Nanobody variants against the nucleoid-associated protein AQUSIP_14800

The target is the bacterial nucleoid-associated protein AQUSIP_14800.

Target sequence: MNKPTNDKIGLNEIMKRAQEMQKKLQDIQKQVAEMEITGQSGGGVVKIVMTGQHYAKKVTLDPNLLKEDKSIIEDLIAAAINDATDKIERSLRDKMGGLAGMKMPDGLGDLPK

Starting nanobody: QVQLQESGGGLVQAGGSLRLSCAASGYDVSKYRVGWYRQAPGKEREFVAAIFSGGWTHYADSVKGRFTISRDNAKNTVYLQMNSLKPEDTAVYYCAALGRVGGRRFYYWGQGTQVTVSS

Predicted starting complex, target first:
Amino acid sequence: MNKPTNDKIGLNEIMKRAQEMQKKLQDIQKQVAEMEITGQSGGGVVKIVMTGQHYAKKVTLDPNLLKEDKSIIEDLIAAAINDATDKIERSLRDKMGGLAGMKMPDGLGDLPK
Amino acid sequence: QVQLQESGGGLVQAGGSLRLSCAASGYDVSKYRVGWYRQAPGKEREFVAAIFSGGWTHYADSVKGRFTISRDNAKNTVYLQMNSLKPEDTAVYYCAALGRVGGRRFYYWGQGTQVTVSS
Repeated sequence: MNKPTNDKIGLNEIMKRAQEMQKKLQDIQKQVAEMEITGQSGGGVVKIVMTGQHYAKKVTLDPNLLKEDKSIIEDLIAAAINDATDKIERSLRDKMGGLAGMKMPDGLGDLPK
Repeated sequence: QVQLQESGGGLVQAGGSLRLSCAASGYDVSKYRVGWYRQAPGKEREFVAAIFSGGWTHYADSVKGRFTISRDNAKNTVYLQMNSLKPEDTAVYYCAALGRVGGRRFYYWGQGTQVTVSS
């Protein structure tokens, strides 16, 4: 006897919401791949443009920085990369926050450990 | 063990001047980049000015021509001379030093000094 039950209706709802979340996440990943974030350090004496996937596209150094000790240049480059990384991750959190209005099915979001 | 102590903040009328000081201990201001940053209520902390080990200086566009960063190596102190102050300069000003090669890379921060510019 094939009739709808709470288990069958609940499974279809879980599948639908999972598919909607997956599509939203795929859309966000495409947006992230296309965005560019500029990290900087030393008040802009190092600037590094990175994609949302963390590929570096451009590095710009103030010419006066080339007069500094190598170790200072290296520290500022690392700091600029970290700044870009933090900005990218903040942007990802903001995009995931836009998903906050979507409800996950209980079987996907609140499963006991 | 690095400590940075800001001082010299206060209340000043627009068009006035203040000089901020950043006294350092456990850190040689002649060998490292030292900078000034500021944070207004509800805004992100922003770069103001820096002086590098080679003595050259760098300024945010918003303060260029009005602010001058300098250092006194004998006193191990960095200064920020702020002239032609505007209400938009109101913020907590922080001294910051870029730390270390090969270890942890981070800024050492002071506790800040309040600058308030009234119209």

All structures and outcomes described here are computed predictions, and none has been measured.

Round 1 applies Tyr32Arg + Gly54Ser + Arg105Met to the binder, numbered sequentially along its chain. Tyr32 in CDR1 has no lasting contact, the Gly54 backbone in CDR2 hydrogen-bonds to target Glu68, and Arg105 in CDR3 lies against target Ala78 and forms a salt bridge with Asp75. The variant is predicted to be a better binder than the start and becomes the reference, the design on which further mutations are made. Ser54 hydrogen-bonds to Glu68, Met105 rests on Asp75, and Arg32 finds no steady partner. Binder Trp56 loses Glu68 and reaches target Asp62. These contacts do not single out a cause for the gain.

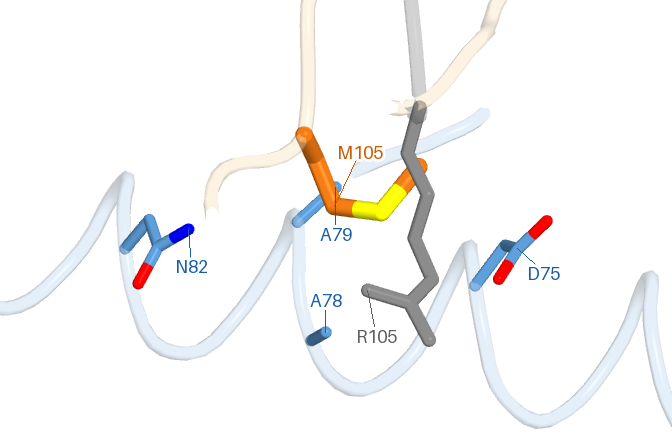
Arg105Met is shown with the old side chain in gray, the new one in orange, and target Asp75, Ala78, Ala79 and Asn82 in blue. Dashes in these pictures mark polar contacts in a single prediction; a bond that most other predictions lack is treated as absent in the text.

Round 2 tries Ser54His + His58Asn + Leu98Asn. Ser54 bonds to target Glu68, His58 covers target Gly43 and Val45 while bonding to the Gly43 backbone, and Leu98 in CDR3 sits on target Asp75 and Leu76. The predicted outcome is a loss of affinity, so the reference stands. His54 keeps the Glu68 bond, and Asn58 bonds to the backbone of target Gly42 and Gly43 but gives up the packing. Asn98 only grazes Leu76. Reduced cover of Val45 and Leu76 is a plausible cost, although the mutations cannot be judged separately.

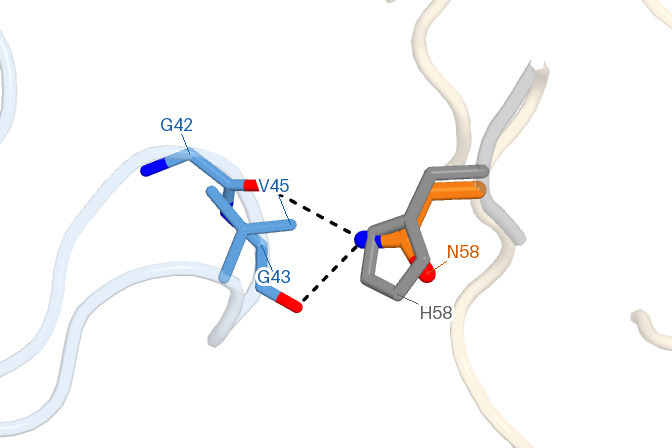
His58Asn is shown with target Gly42, Gly43 and Val45.

Round 3 makes the single mutation Phe52His in CDR2, where the phenyl ring lies against target Val45 and Glu68. Put simply, the binder is expected to hold the target less tightly, and the mutation is dropped. The variant cannot be placed reliably on the target, so its contacts are unknown. A smaller, more polar ring probably makes a poorer partner for valine.

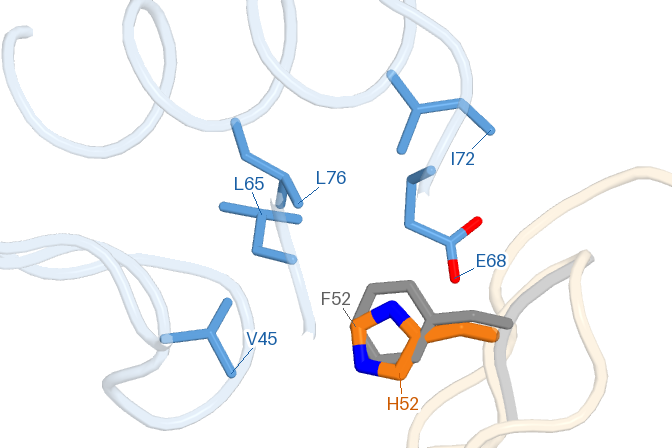
Phe52His is shown among target Val45, Leu65, Glu68, Ile72 and Leu76.

Round 4 tests Ser54Asn, replacing the serine that hydrogen-bonds to target Glu68. The computed change in binding is a decrease, and serine stays. Asn54 still touches Glu68 but directs its hydrogen bond to the backbone of target Lys67. The short hydroxyl side chain seems better placed to engage the glutamate than the longer amide.

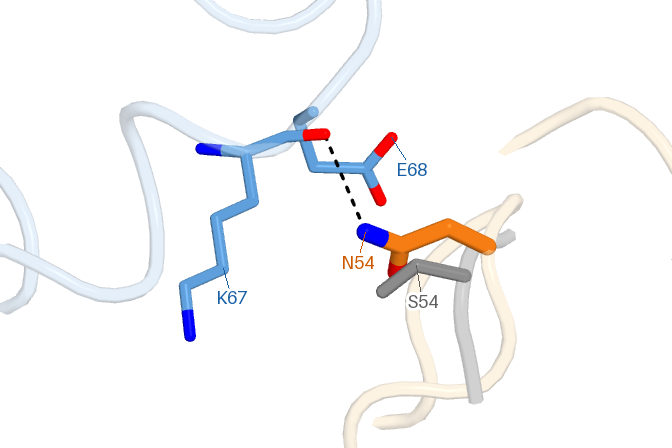
Ser54Asn is shown beside target Lys67 and Glu68.

Round 5 introduces Arg33Met in CDR1, where the arginine rests on target Gly42. With this mutation the modelled interface becomes much stronger, and the variant is the new reference. Met33 keeps the Gly42 contact. Elsewhere on the binder, framework Phe47 gains contact with the same glycine, Phe52 reaches target Leu76, and the Met105 backbone bonds to target Asn82. Glycine offers no countercharge to arginine, so a neutral, flexible side chain is probably cheaper to bury here and may let its neighbors settle closer.

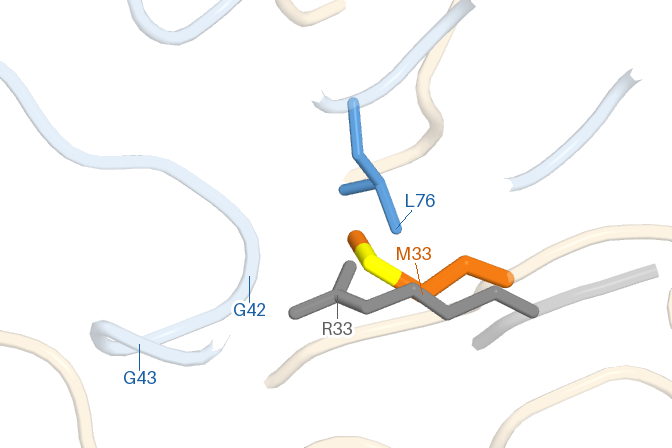
Arg33Met is shown with target Gly42, Gly43 and Leu76.

Round 6 combines Trp56Phe + Met105Arg. Trp56 in CDR2 spans target Val45, Asp62, Asn64 and Leu65, while Met105 touches target Asp75 and Ala78 and bonds through its backbone to Asn82. The variant is predicted to bind better than the reference and replaces it. Phe56 retains Val45 and Asn64, and Arg105 has no stable contact. Binder Arg32 gains a bond to target Ser71, Leu98 reaches target Ile72, and Phe52 exchanges Leu76 for Leu65, while binder Ser53 loses a bond to target Glu68. Since both mutated positions lose contacts, the benefit may lie in how the surrounding residues seat themselves.

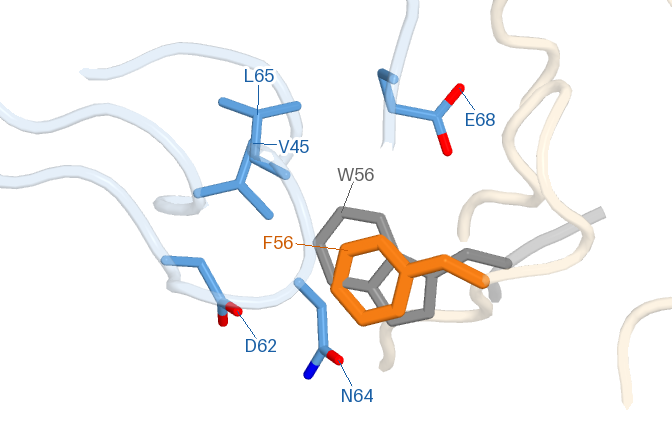
Trp56Phe is shown with target Val45, Asp62, Asn64, Leu65 and Glu68.

Round 7 tries Phe52His + Phe56Ser + Arg104Thr. The two rings together cover target Val45, Asn64, Leu65 and Glu68, and the Arg104 backbone in CDR3 bonds to target Asn82. The prediction is a large loss of affinity, and the variant is set aside. No dependable bound structure emerges. Phe52His is already unfavorable alone, and removing the neighboring ring probably depletes the same nonpolar patch further, though Arg104Thr may contribute.

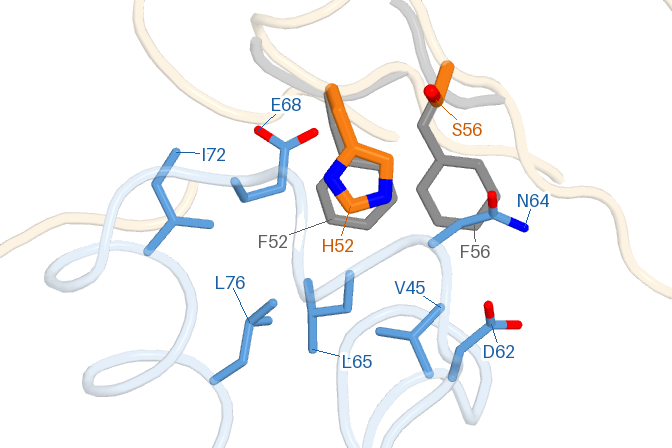
Phe52His + Phe56Ser is laid onto the reference pose near target Val45, Asn64, Leu65 and Glu68.

Round 8 tests Leu98Asp, at a leucine lying across Ile72, Asp75 and Leu76 of a target helix. In plain terms, the binder is predicted to stick less tightly, and leucine is kept. Asp98 puts a negative charge close to Asp75. Binder Phe106 loses Asp75 and target Ala78, and Arg104 loses its bond to target Asn82. Repulsion and the missing nonpolar contact likely outweigh some added packing by the CDR2 rings.

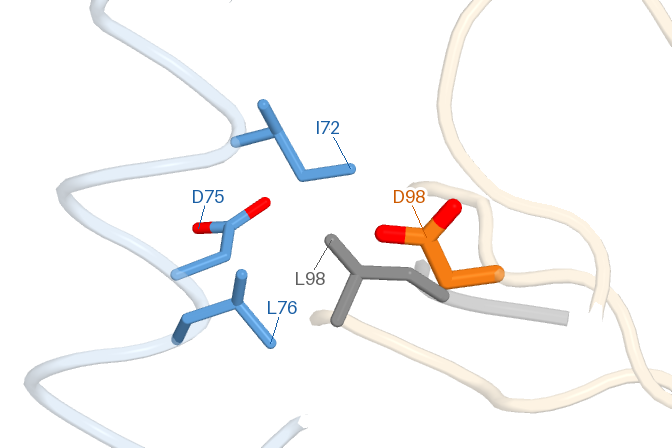
Leu98Asp is shown against target Ile72, Asp75 and Leu76.

Round 9 applies Arg32Ser + Phe56Leu + Tyr107Gly. In the reference, Arg32 bonds to target Ser71, lies along Ile72 and forms a salt bridge with Asp75. Phe56 touches target Val45 and Asn64, and Tyr107 in CDR3 bonds to the backbone of target Gly42. Computed binding decreases sharply, and the reference stands. The binder shifts on the target, with Ser32 just brushing Ile72, Leu56 keeping only Asn64, and Gly107 disengaged. Shortening several anchors at once is the likely cause, and a new salt bridge from binder Arg105 to Asp75 does not compensate.

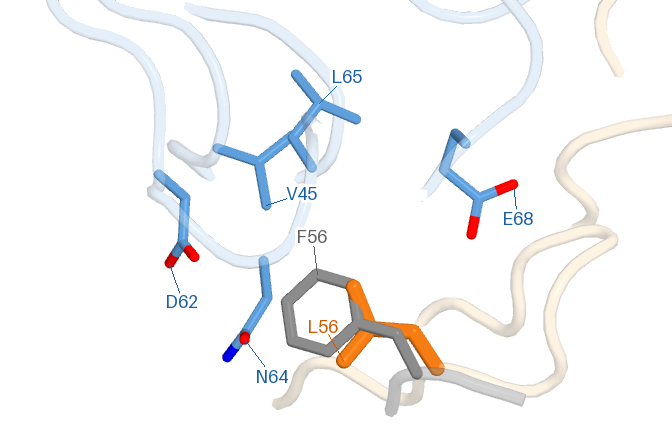
Phe56Leu is shown with target Val45, Asp62, Asn64, Leu65 and Glu68.

Round 10 makes Arg32Phe alone, at the residue that engages target Ser71, Ile72 and Asp75. Under this mutation the interface is expected to become much weaker, so arginine stays. Phe32 makes only marginal contact with Ile72, and binder Leu98, Arg104 and Phe106 each lose a contact. A phenyl ring cannot donate a hydrogen bond to serine or aspartate, which probably loosens the hold along the helix.

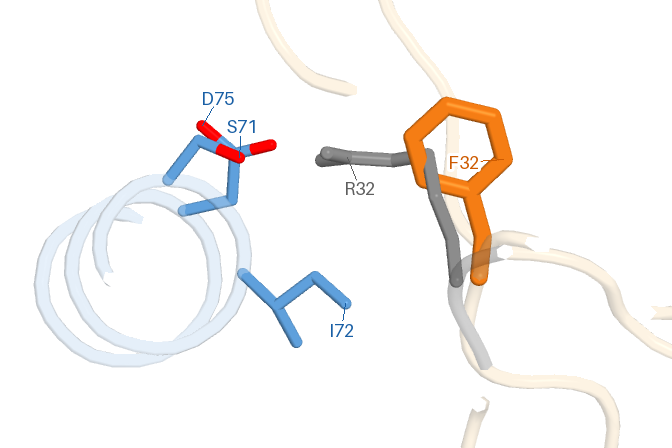
Arg32Phe is shown with target Ser71, Ile72 and Asp75.

Round 11 combines Arg32Ile + Phe56Arg + Arg104Gln. On the target, Arg32 engages Ser71, Ile72 and Asp75, Phe56 covers Val45 and Asn64, and the Arg104 backbone bonds to Asn82. The variant is modelled as a far worse binder than the reference and is discarded. The binder moves, Ile32 scarcely reaches Ile72, and Gln104 has no steady partner. Arg56 turns from Val45 to target Lys67 and a salt bridge with Glu68. The new ion pair apparently cannot make up for the polar and nonpolar anchors removed together.

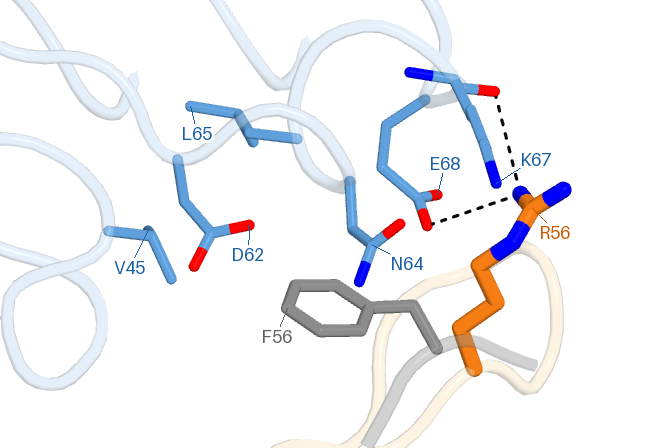
Phe56Arg is shown near target Val45, Asn64, Lys67 and Glu68.

Round 12 tries Ser30Gly, at a CDR1 position with no persistent target contact. The predicted outcome is essentially unchanged affinity, and the reference is retained. Gly30 is likewise unengaged, which probably explains the tolerance. Binder Ser53 gains a bond to target Glu68, and Arg104 a salt bridge with target Asp86, without evident benefit.

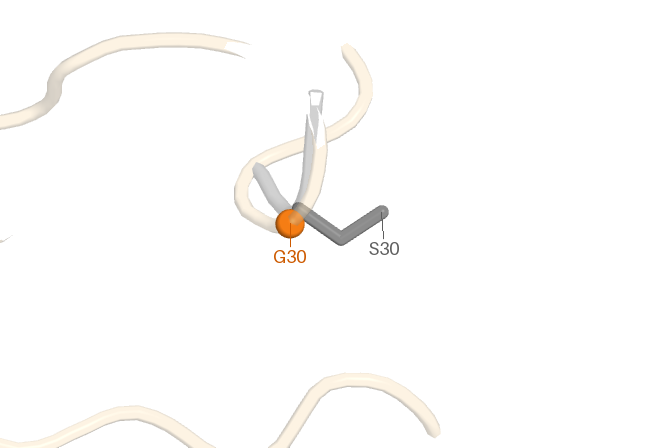
Ser30Gly is shown with no target residue near enough to draw.

Round 13 tests Arg32Tyr, again replacing the partner of target Ser71, Ile72 and Asp75. Put simply, the binder is expected to stick about as well as before, and arginine is kept. Tyr32 lies against all three residues and hydrogen-bonds to Asp75 and the Ser71 backbone. It differs from phenylalanine only by a hydroxyl, which suggests that hydrogen bonding matters more here than positive charge. The same tyrosine has no steady contact in the starting design, so its role seems to depend on the surrounding residues.

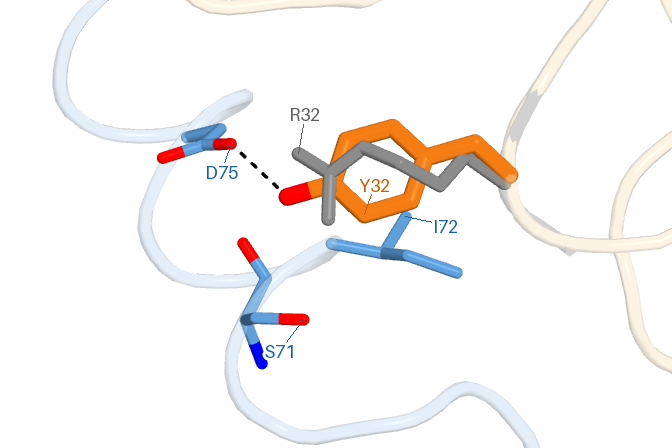
Arg32Tyr is shown with target Ser71, Ile72 and Asp75.

Round 14 introduces Phe106Thr in CDR3, where the ring covers target Asp75, Ala78 and Ala79. The computed effect on binding is a decrease, and the mutation is not kept. Thr106 makes no lasting contact, and binder Arg32, Leu98 and Arg100 each lose a contact with the target helix. Small alanines leave a flat nonpolar surface that threonine is probably too short to cover.

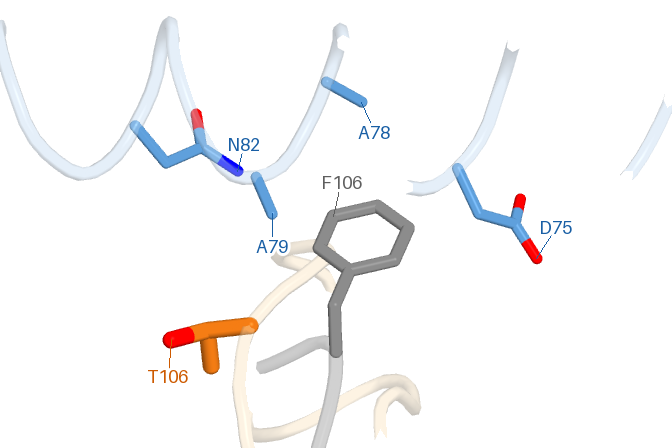
Phe106Thr is shown with target Asp75, Ala78, Ala79 and Asn82.

Round 15 applies Ser54Arg + Leu98Phe. Ser54 bonds to target Glu68 through both backbone and side chain, and Leu98 touches target Ile72, Asp75 and Leu76. With this pair the modelled interface becomes weaker, leaving the reference in place. Arg54 keeps the backbone bond and forms a salt bridge with target Asp69, but the hydroxyl bond is gone. Phe98 trades Ile72 for target Ala79, and binder Arg32 loses its bond to target Ser71. Either larger side chain may disturb a fit that suits the smaller one.

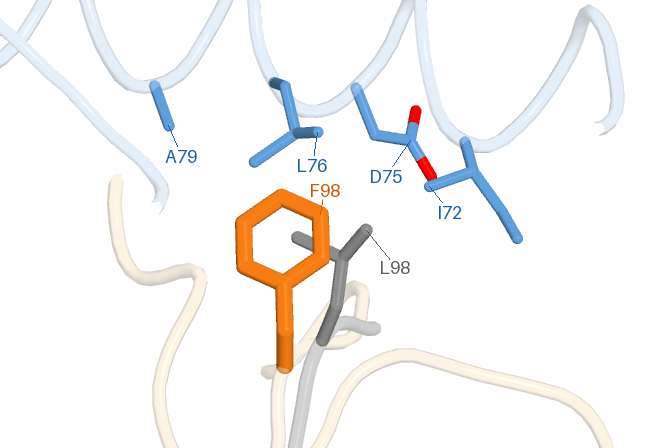
Leu98Phe is shown against target Ile72, Asp75, Leu76 and Ala79.

Round 16 combines Gly55Ser + Arg105Met + Phe106Gly. Neither Gly55 in CDR2 nor Arg105 has a steady contact, whereas Phe106 covers target Asp75, Ala78 and Ala79. The variant is predicted to be about as good a binder as the reference, which stays. Ser55 and Gly106 are unengaged, but Met105 takes over the patch vacated by the ring and bonds through its backbone to target Asn82. Set beside Phe106Thr, this suggests that the patch needs nonpolar cover and that either position can supply it.

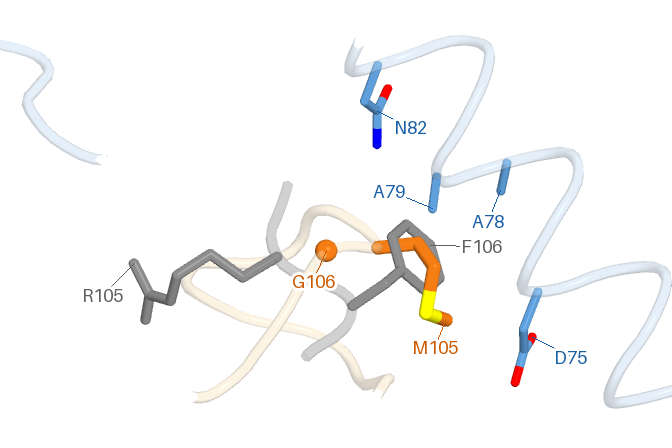
Arg105Met + Phe106Gly is shown with target Asp75, Ala78, Ala79 and Asn82.

Round 17 tries Phe52Tyr + Ser54Val + Phe106Leu. On the target, Phe52 touches Val45, Leu65 and Glu68, Ser54 bonds to Glu68, and Phe106 covers Asp75, Ala78 and Ala79. A large loss of affinity is predicted, and none of the mutations is carried forward. Tyr52 bonds to the backbone of target Gly42 but loses Leu65, Val54 bonds to Glu68 only through its backbone, and Leu106 loses Asp75. Binder Arg32 and Met33 also lose contacts. Several small misfits may add up, with no one mutation clearly responsible.

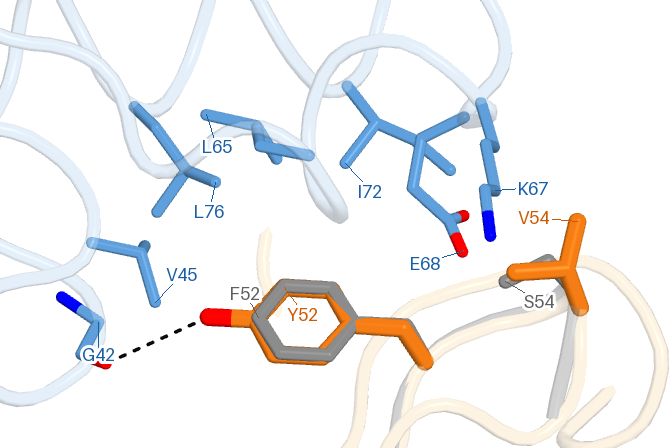
Phe52Tyr + Ser54Val is shown near target Gly42, Val45, Leu65, Lys67 and Glu68.

Round 18 tests Arg32Lys + Ser53Arg. Arg32 engages target Ser71, Ile72 and Asp75, and the Ser53 backbone in CDR2 bonds to target Glu68. Computed binding shows no appreciable change, and the reference holds. Lys32 keeps Ile72 and the Asp75 salt bridge without the Ser71 bond. Arg53 preserves the backbone bond, touches Ile72 and pairs with target Asp69, while binder Met33 loses target Gly42. Gains and losses may cancel, and position 32 still offers Asp75 a polar partner.

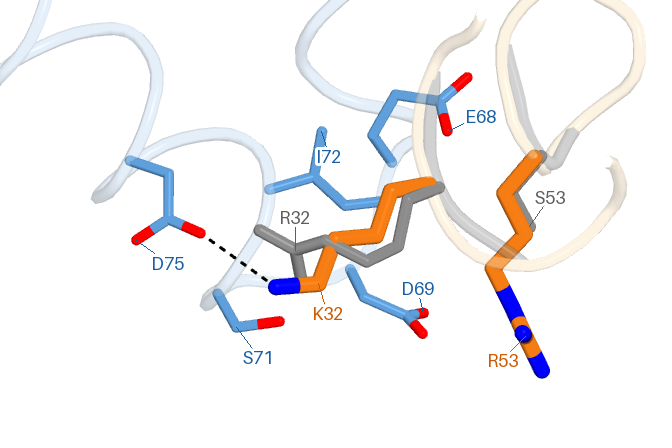
Arg32Lys + Ser53Arg is shown with target Glu68, Asp69, Ser71, Ile72 and Asp75.

Round 19 applies Ser53Thr + Tyr107Phe. The Ser53 backbone bonds to target Glu68, and Tyr107 to the backbone of target Gly42. The interface is expected to become neither stronger nor weaker, so the reference is unchanged. Thr53 keeps its backbone bond. Phe107 loses the Gly42 bond and lightly touches target Leu76, which binder Met33 now also reaches, and Arg104 pairs with target Asp86. The tyrosine hydroxyl appears dispensable in this setting.

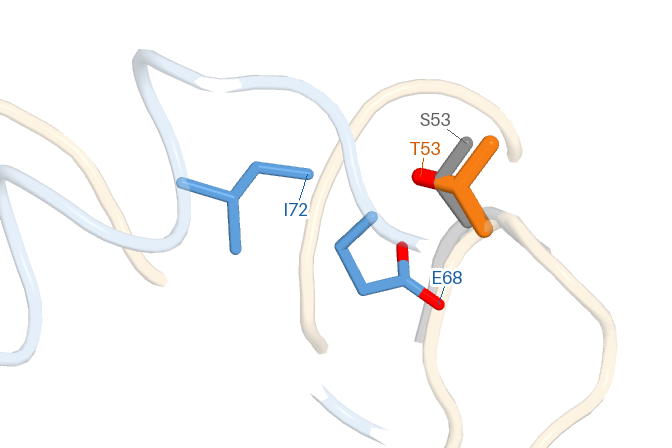
Ser53Thr is shown beside target Glu68 and Ile72.

The best design overall is the reference from round 6, which is predicted to bind far better than the start and has a confidently modelled interface. It carries Tyr32Arg + Arg33Met + Gly54Ser + Trp56Phe, with position 105 back at arginine.

Final sequence: QVQLQESGGGLVQAGGSLRLSCAASGYDVSKRMVGWYRQAPGKEREFVAAIFSSGFTHYADSVKGRFTISRDNAKNTVYLQMNSLKPEDTAVYYCAALGRVGGRRFYYWGQGTQVTVSS

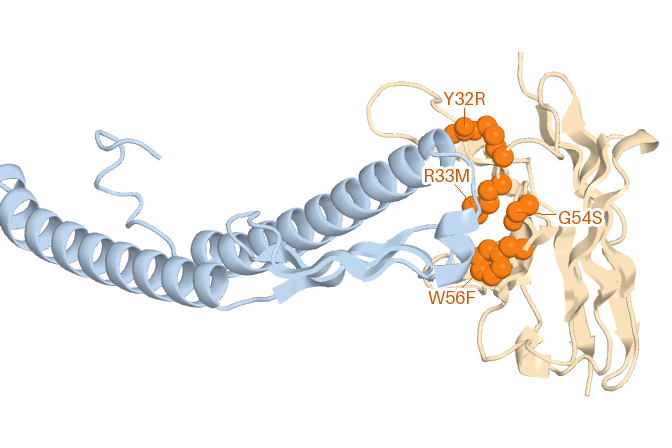
The whole final complex is shown with the target in pale blue, the binder in pale orange, and the side chains that differ from the start as orange spheres.

The predictions favor a binder that covers both the target's glycine-rich loop beside Val45 and its helical face from Ser71 to Asn82. Against the loop they favor methionine over arginine at binder position 33, the clearest gain from a single mutation. Around Val45 they favor phenylalanine at 52 and, on the evidence of combined mutations only, at 56, with binder Phe47 and His58 completing the cover. Target Glu68 is best met by serine at 54 and by the backbone at 53, where the side chain can vary.

Along the helix, the predictions favor a long hydrogen-bond donor at binder position 32 that reaches target Asp75: arginine, tyrosine or probably lysine. They also favor leucine at 98 and a sizeable nonpolar side chain over target Ala78 and Ala79, from either Phe106 or Met105. They disfavor a purely nonpolar residue at 32, an acid at 98, histidine at 52, asparagine at 54, and leaving the alanine patch bare. Extra salt bridges to target Asp69 or Asp86 come with no predicted gain in the variants that form them.